# Reading a helical face: an antibody Fv against an ACT domain-containing protein

What do you do with an arginine that sits on a helix, charged at its tip, with small greasy residues for neighbors? Keep it in mind as we meet the target, an ACT domain-containing protein from Motiliproteus; the sequence may be one domain of it.

Target sequence: MHRQMTVVSQDRPGLLVEVTSLLAEAGIDIRDLDSQEVGGQQFLKLICSDYDRGLAVLTAVGFQVIAQETVLIRLEDRPGALAQVARQLAEESVAVRGISLIQQSEGVGLVAISSDNDRRVREIFADALIN

The binder is an antibody Fv, with two chains, VH and VL.

Starting design: VH: EVQLVESGGGLVQPGGSLRLSCAASGFTLSDYLMHWVRQAPGKGLEWVASIIAIVDFKSYADSVKGRFTISADTSKNTAYLQMNSLRAEDTAVYYCARQGGSGDEGDSLYWGQGTLVTVSS VL: DIQMTQSPSSLSASVGDRVTITCRASQSIYNRLAWYQQKPGKAPKLLIYSASSLQSGVPSRFSGSRSGTDFTLTISSLQPEDFATYYCQQNNYPRGLRVTFGQGTKVEIK

Predicted structure:
Amino acid sequence: MHRQMTVVSQDRPGLLVEVTSLLAEAGIDIRDLDSQEVGGQQFLKLICSDYDRGLAVLTAVGFQVIAQETVLIRLEDRPGALAQVARQLAEESVAVRGISLIQQSEGVGLVAISSDNDRRVREIFADALIN
Amino acid sequence: EVQLVESGGGLVQPGGSLRLSCAASGFTLSDYLMHWVRQAPGKGLEWVASIIAIVDFKSYADSVKGRFTISADTSKNTAYLQMNSLRAEDTAVYYCARQGGSGDEGDSLYWGQGTLVTVSS
Amino acid sequence: DIQMTQSPSSLSASVGDRVTITCRASQSIYNRLAWYQQKPGKAPKLLIYSASSLQSGVPSRFSGSRSGTDFTLTISSLQPEDFATYYCQQNNYPRGLRVTFGQGTKVEIK
């Protein structure tokens, strides 16, 4: 299985050790790991031997984890930005199940979008796509 | 609002058994790391056991391993601590605690009010 | 396993005093440490998380700091409601299933 999850955190010492040690304790192998920093935020992109258990374990202990089906984009953080995203998705006939502003740093917001068509969302916002 | 209510404490003889309950509201218990923490009269806090119910992943303190069993019932949104072969040193207030939310607050605990267990002849 | 050594075990102080309480971890835990206040018959109350971050609703006279494996809780000007027992807690480093507490520091009125 090649389903990816993304841990989102402020860039801090020990994050990688925390994530990898917890998954090892739970008996979950990490098949692939990539770390990326954007705007003071760290993104750990993981492929686990057991996606569902890995997601559940990390979420249960309080990590912010973005599932593969959830689209993560960066936007200018200003009034009405989320409403504009929602309007554009509605115009494209994408049913939004959830949309939230995750992080704000120096006028840049991270937006998580859950919908009925994540591939279309990725196309619409390709220039802003993080995951 | 997150709330945790412990129950099932009481007086029990050494060698006896007792089951504690932690009823949760305001969140889905099986999705979170849950703890039992105890405090003997006049003493400090001691971690006892933890569970992530959705994946049945459990851990116990050495002092209770083999005697205590942590579990959860998802349909009742309730965690349990089954305490067997009780000893006088198990006398304590038992707290249920939930691991904190996402981000940096995730390294802290939300506490119930506790339930008293007295093990005495 | 990580041990937390908390000192002093008790102290006596007057209203207005500056109070400091220390915890030492047996190995590096980075900033993964919380401070709690507990009054008799009550559950612990969170004061500080991540070593130095003040919990919402906690007075600014409380502060936390870290130097290596040494962590300090400071009350800059002790108030009558601050007479309590204080505990440090680390989340089983790395972030896992176990938690470990210091032995506690009782702050008593002089």

Numbering runs sequentially along each chain. The arginine is the target's Arg53. Near it on the helices lie Ala56, Val57, Ala60 and Val61; Glu18 and Glu25 add negative charge, and Arg12 waits in a loop. In the starting model, VH Val55 packs on Arg53 and Val57, VH Ile52 on Ala60, and VL Arg32 pairs with Glu18. Poses and binding effects alike are computed, not measured, and may be mistaken.

Each variant is compared with the parent sequence, meaning the best design so far.

## The light-chain loops and their heavy-chain neighbors

Could you advise me whether VL Y93D + VL R95Y weakens or strengthens the binder's grip? Both positions are in the third VL loop, and neither Tyr93 nor Arg95 holds a steady target contact.

Prediction: it weakens the grip, and by a wide margin, so the parent sequence stands. Neither new side chain can be placed with confidence, so the contacts do not explain the loss.

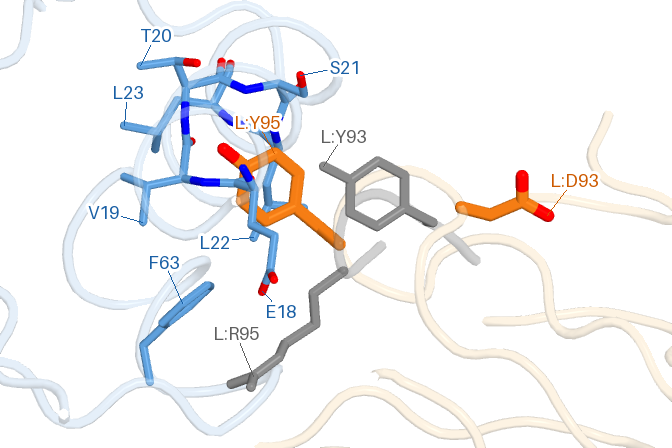
VL Y93D + VL R95Y laid onto the earlier design's pose, with the old side chains gray, the new ones orange and target residues including Glu18, Leu22 and Phe63 blue. Each close-up shows one of several predicted models, with close polar atoms joined by dashes; the discussion ignores those that don't recur across predictions.

Is the VH Y32H + VH D104G variant likely to gain or lose affinity? Tyr32, in the first VH loop, only grazes the target's Ala60; Asp104, in the third, has no steady contact.

Prediction: likely to gain affinity. Both swaps carry forward. His32 still grazes Ala60 and Gly104 touches nothing steadily, but nearby VH Glu105 now forms a salt bridge with the target's Arg12. That pairing of opposite charges may help, though we cannot say which swap deserves the credit.

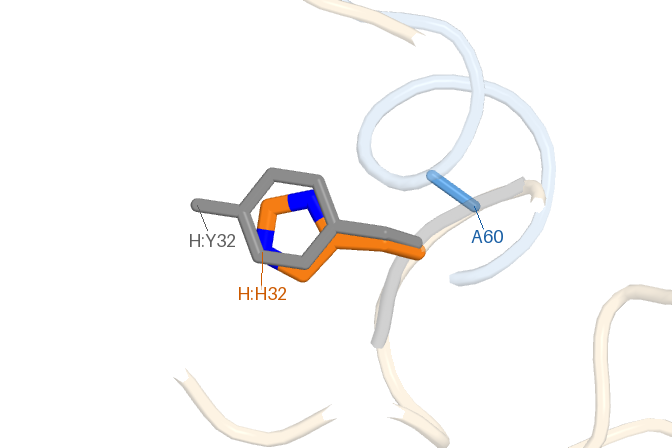
VH Y32H beside the target's Ala60.

Were VL R32H + VL Y93W built, would it beat the parent sequence? Arg32 packs on Arg12 and Glu18, uncomfortably near the first's like charge but salt-bridged to the second. Tyr93 now packs on Val17 and Glu18.

Prediction: probably not; it would fall short. His32 keeps a hydrogen bond to Glu18, Trp93 adds another and also packs on Gly14 and Val17, and VL Arg95 pairs with Glu25. Yet the salt bridges from VL Arg32 to Glu18 and from VH Glu105 to Arg12 are gone, and losing those charge pairs may cost more than the new contacts repay.

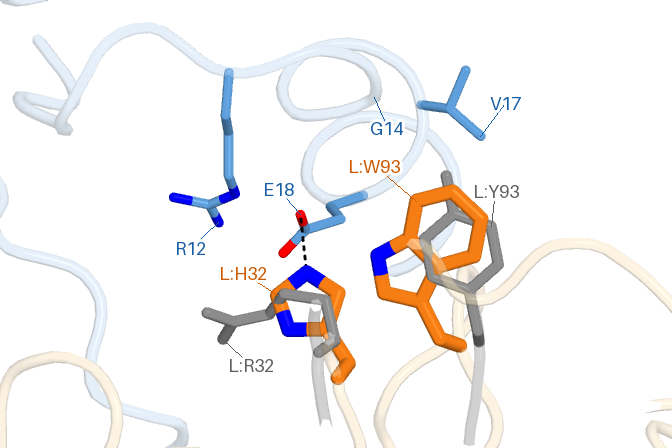
VL R32H + VL Y93W near the target's Arg12, Gly14, Val17 and Glu18.

## From Glu25 across to Val17

Does binding rise after VH F57L? Phe57, in the second VH loop, packs on the target's Glu25 and Ala26.

Prediction: yes, it rises, and the swap is kept. Leu57 packs on Ala26 alone. A smaller, nonpolar side chain may simply suit small Ala26 better than a broad ring does.

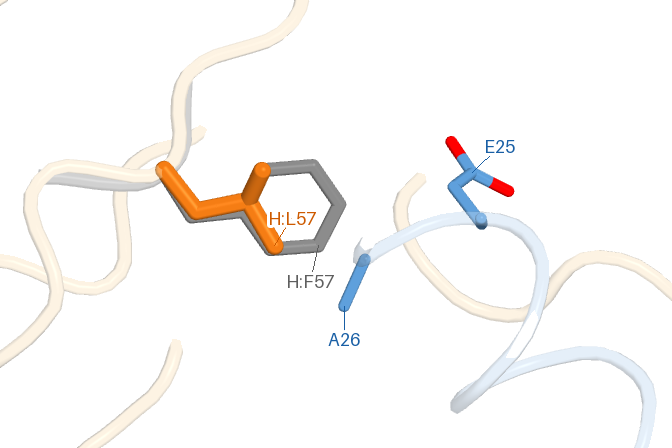
VH F57L at the target's Glu25 and Ala26.

Does VL N31D + VL P94S raise, lower or preserve binding? Asn31 brushes Arg12, while Pro94 packs on Val17 and Ser21.

Prediction: it raises it, and both swaps join the parent sequence. Asp31 makes no steady contact and Ser94 keeps only Val17. Elsewhere, VH Leu57 regains Glu25, VL Tyr30 moves from Pro13 and Gly14 to Gln10 and Arg12, and VH Gln99 lets go of Val61. With gains and losses mixed, the contacts do not settle the cause.

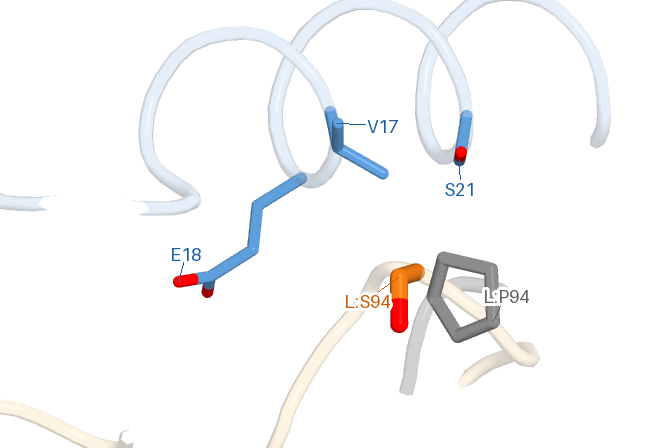
VL P94S near the target's Val17, Glu18 and Ser21.

## The Ala60 and Val61 corner

Tell me, does VH L33F + VH I54E affect how the binder binds? Leu33 shares a backbone-to-backbone hydrogen bond with Ala60 and packs on Val61; Ile54 just touches Ala56.

Prediction: it seems to, and binding weakens greatly. The parent sequence stays. Curiously, Phe33 and Glu54 keep those same contacts. VH Gln99 and VH Ser102 even gain Val61 and Gln64, while VH Leu57 loses Glu25 and VL Tyr30 trades Gln10 and Arg12 for Pro13. A bulkier ring or a new charge may fit poorly here, but the contacts cannot tell us which.

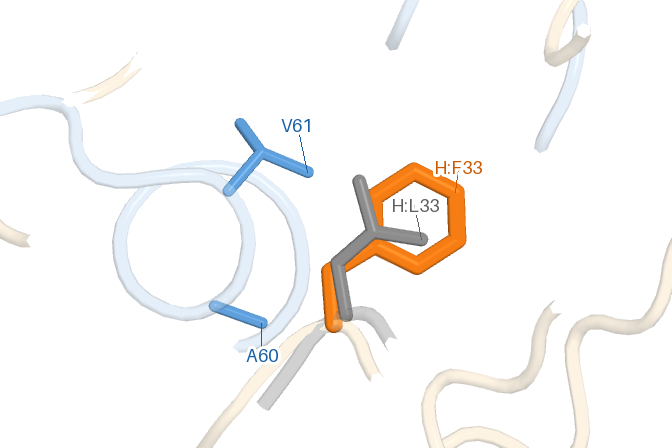
VH L33F at the target's Ala60 and Val61.

Could you say whether VH I52K strengthens or weakens the grip? Ile52, in the second VH loop, packs on Ala60.

Prediction: it weakens it severely, and the swap is dropped. Lys52 has no reliable placement. A positive charge is probably a poor exchange for a greasy side chain against nonpolar Ala60.

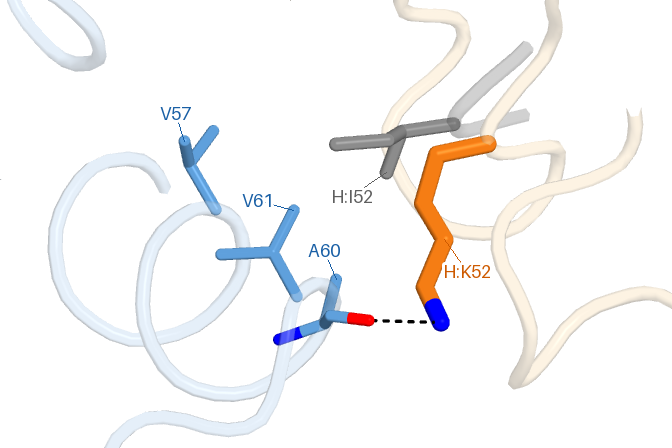
VH I52K near the target's Val57, Ala60 and Val61.

What if the same position stays greasy but grows? Assess whether VH I52F is likely to gain or lose affinity, given that Ile52 packs on Ala60.

Prediction: likely to lose affinity, by a large margin; Ile52 remains. Phe52 touches more, namely Ala56, Val57 and Ala60, but the whole pose shifts. VH Leu33 loses both its hydrogen bond to Ala60 and its packing on Val61, and VL Tyr30 leaves Arg12, though the VL Arg32 side chain gains a hydrogen bond to Val61's backbone. The ring is probably too large for this spot.

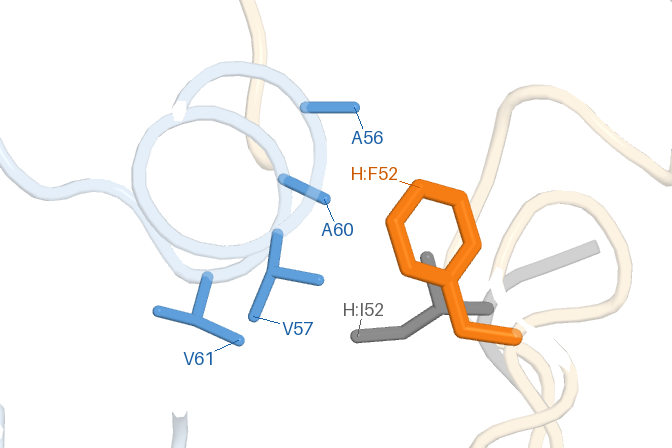
VH I52F near the target's Ala56, Val57, Ala60 and Val61.

## Both chains over the helices

Would VH V55F + VH L57F, if built, beat the parent sequence? Val55 packs on Arg53 and Val57 and gives Arg53 a backbone hydrogen bond; Leu57 packs on Glu25 and Ala26.

Prediction: probably not; it would fall far short, so neither swap is adopted. Phe55 reaches Arg53 and Ala56 but loses Val57 and the backbone hydrogen bond. Phe57 keeps Glu25 and loses Ala26, while VH Gln99 picks up Val61. Two added rings may crowd these small residues.

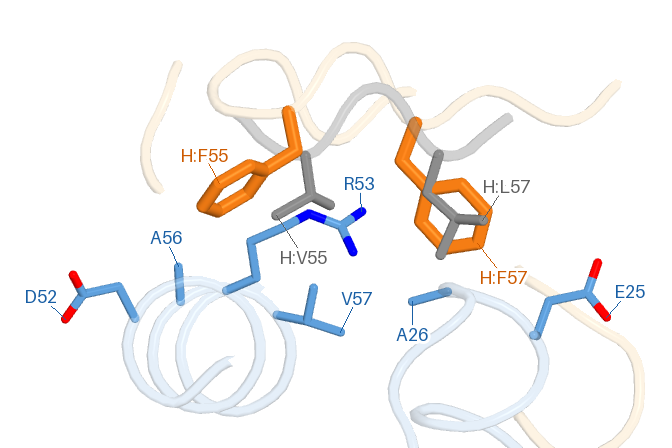
VH V55F + VH L57F near target residues including Glu25, Ala26, Arg53 and Val57.

Does binding rise after VH V55R + VL Y93L? Val55 holds Arg53 and Val57 as before. Tyr93 packs on Glu18, Val61 and Phe63, and its side chain hydrogen-bonds to Val61's backbone.

Prediction: no, it falls steeply, and the parent sequence is unchanged. Neither new residue settles into a trustworthy position. Arg55 would bring like charge toward Arg53, a plausible part of the trouble, but the pair cannot be untangled.

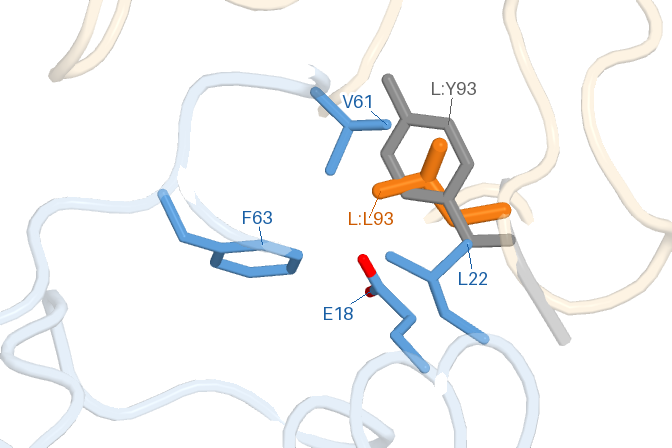
VL Y93L near the target's Glu18, Leu22, Val61 and Phe63.

Does VH I52M + VL Y93M raise, lower or preserve binding? Ile52 packs on Ala60, and Tyr93 has the contacts just described.

Prediction: it lowers it, so neither swap is kept. Met52 packs on Val57 and Ala60, but Met93 holds only Val61. VH Val55 loses its backbone hydrogen bond to Arg53, VH Gln99 gains Val61, and VL Tyr30 moves from Gln10 and Arg12 to Pro13 and Gly14. Methionine cannot replace tyrosine's hydroxyl, which may account for some of the loss.

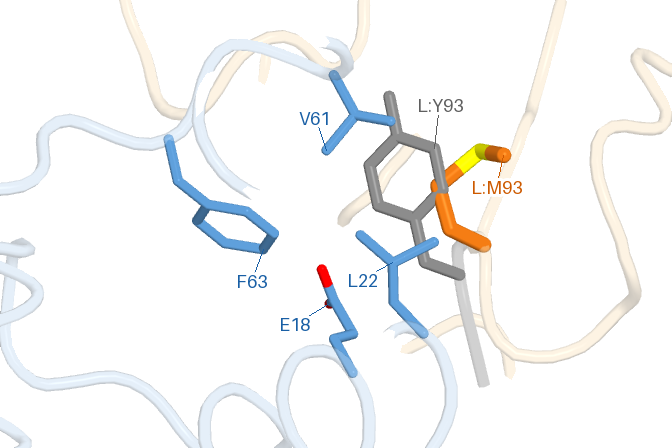
VL Y93M near the target's Glu18, Leu22, Val61 and Phe63.

Does VH D31E + VH L33K affect how the binder binds? Asp31 grazes Ala60; Leu33 hydrogen-bonds to it through the backbone and packs on Val61.

Prediction: it seems to, and binding weakens. The swaps are set aside. Lys33 keeps both contacts and Glu31 grazes Thr59 and Ala60. VH Gln99 gains Val61, but VL Tyr93 loses its hydrogen bond there, and VL Tyr30 again leaves Gln10 and Arg12 for Pro13 and Gly14. A charged lysine against nonpolar Val61 is a likely handicap.

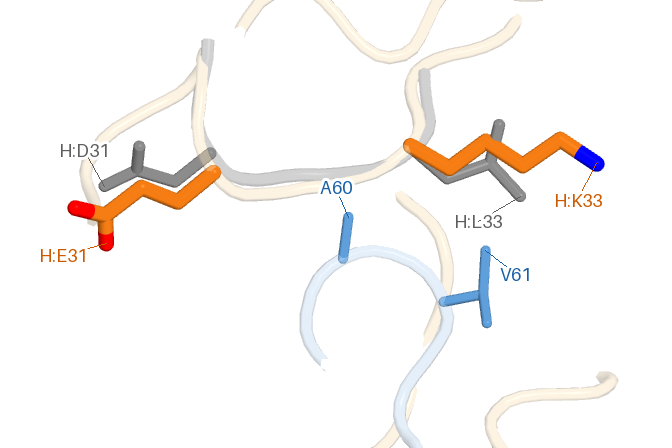
VH D31E + VH L33K at the target's Ala60 and Val61.

Now two branched, greasy replacements: would VH I52L + VL Y93I weaken or strengthen the grip? Ile52 packs on Ala60; Tyr93 on Glu18, Val61 and Phe63, with its hydrogen bond to Val61.

Prediction: it weakens it badly, and the parent sequence holds. Leu52 packs on Val57 instead of Ala60. Ile93 keeps Val61 and Phe63 and adds Leu22, but loses Glu18 and the hydrogen bond. VH Val55 also loses its hydrogen bond to Arg53; VL Tyr30 shifts to Pro13 and Gly14, and VL Arg32 packs on Glu18. Isoleucine's lack of a polar group may matter, though the swaps came together.

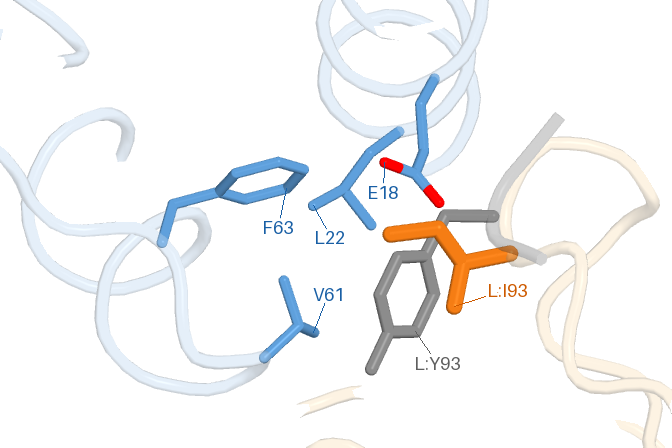
VL Y93I near the target's Glu18, Leu22, Val61 and Phe63.

## The loop rim, and Ala60 again

Is VH E105P likely to gain or lose affinity? Glu105, in the third VH loop, now merely skims Ser9, Gln10 and Gly62.

Prediction: likely neither; affinity probably holds, and the parent sequence is retained. Pro105 makes no steady contact. VL Tyr30 moves from Gln10 and Arg12 to Pro13 and Gly14, and the VL Arg32 side chain hydrogen-bonds to Pro13's backbone. So little was held at 105 that little may be lost.

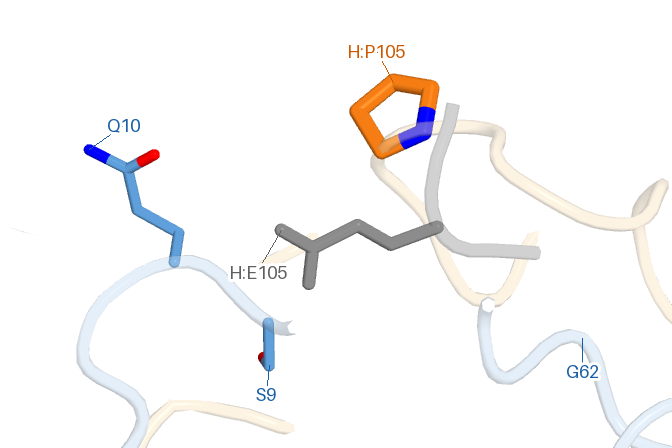
VH E105P near the target's Ser9, Gln10 and Gly62.

Would VH H32I + VL S94R, if built, beat the parent sequence? His32 skims Ala60, and Ser94 packs on Val17.

Prediction: probably not; it would fall short, so both swaps are left out. Ile32 still skims Ala60, but Arg94 only grazes Val17 and Ser21. VL Tyr93 loses Phe63 as VL Tyr30 gains Pro13. A long, charged side chain may suit nonpolar Val17 poorly.

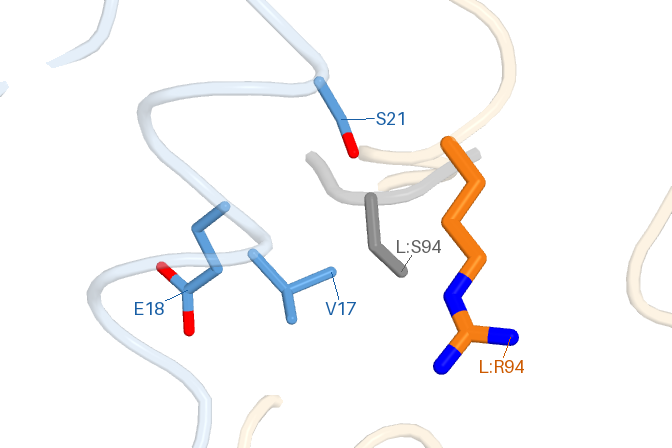
VL S94R near the target's Val17, Glu18 and Ser21.

Does binding rise after VL Y93R + VL S94I? Tyr93 packs on Glu18, Val61 and Phe63 and hydrogen-bonds to Val61's backbone; Ser94 packs on Val17.

Prediction: no, it falls, and neither swap is carried on. Arg93 keeps Glu18, Phe63 and the hydrogen bond but not the packing on Val61. Ile94 stays on Val17, and VL Tyr30 moves to Pro13 and Gly14. Arginine has no aromatic ring to lay against greasy Val61, one possible reason.

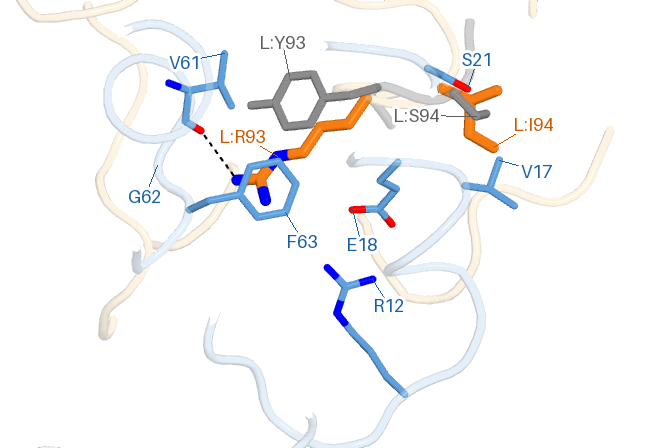
VL Y93R + VL S94I near target residues including Glu18, Val17, Val61 and Phe63.

Does VH I52D raise, lower or preserve binding? Ile52 packs on Ala60.

Prediction: it lowers it drastically, and Ile52 stays. Asp52 cannot be placed with confidence. A negative charge, like the positive one tried here, is probably unwelcome beside nonpolar Ala60.

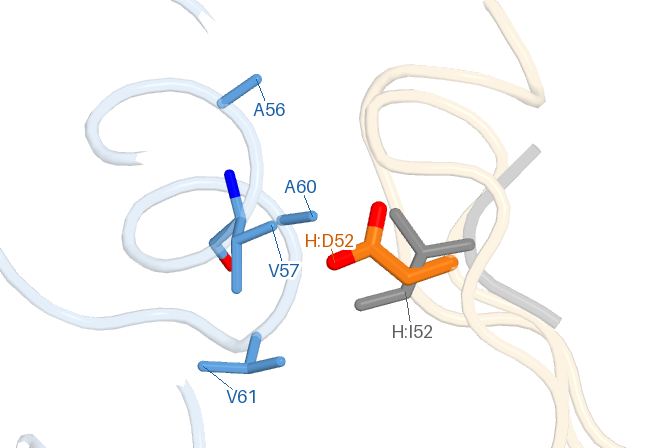
VH I52D laid onto the earlier design's pose, near the target's Ala56, Val57, Ala60 and Val61.

The overall best is therefore the starting design with VH Y32H + VH F57L + VH D104G + VL N31D + VL P94S. It is predicted to bind far better than the start, with moderate confidence in its modelled interface.

Best design: VH: EVQLVESGGGLVQPGGSLRLSCAASGFTLSDHLMHWVRQAPGKGLEWVASIIAIVDLKSYADSVKGRFTISADTSKNTAYLQMNSLRAEDTAVYYCARQGGSGGEGDSLYWGQGTLVTVSS VL: DIQMTQSPSSLSASVGDRVTITCRASQSIYDRLAWYQQKPGKAPKLLIYSASSLQSGVPSRFSGSRSGTDFTLTISSLQPEDFATYYCQQNNYSRGLRVTFGQGTKVEIK

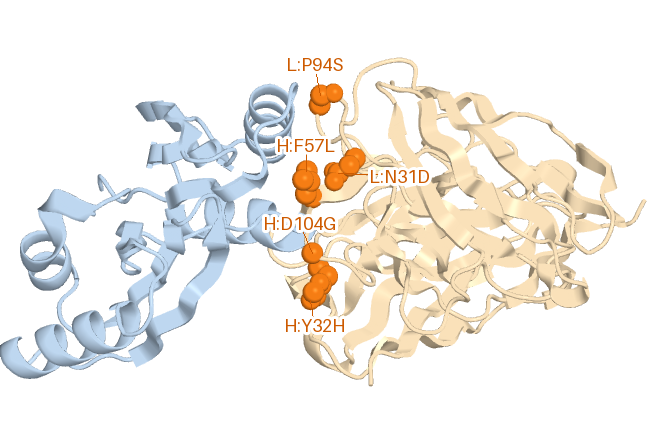
The whole final complex, with the target pale blue, the binder pale orange and the side chains that differ from the start shown as orange spheres.

## What this target wants from a binder

The predictions favor a compact, greasy VH surface over the helices. At VH 52, facing Ala60, they favor isoleucine: lysine, aspartate and phenylalanine each fail badly alone, while methionine and leucine also lose, but only alongside changes at VL 93. At VH 57, leucine beats phenylalanine in a clean comparison. Valine at VH 55, by Arg53 and Val57, and leucine at VH 33, by Ala60 and Val61, also look worth keeping, though their replacements were tested only in pairs.

On the VL side, tyrosine at 93 offers both a ring and a hydrogen bond near Glu18, Val61 and Phe63. Every replacement loses, but always in company, so hold that lesson loosely. Hold the one at VL 94 loosely too: serine arrived with N31D, and arginine and isoleucine lost with partners. VH 105 seems tolerant, at least of proline.

What to avoid? Charge against Ala60, oversized rings at VH 52, and the assumption that more contacts mean tighter predicted binding.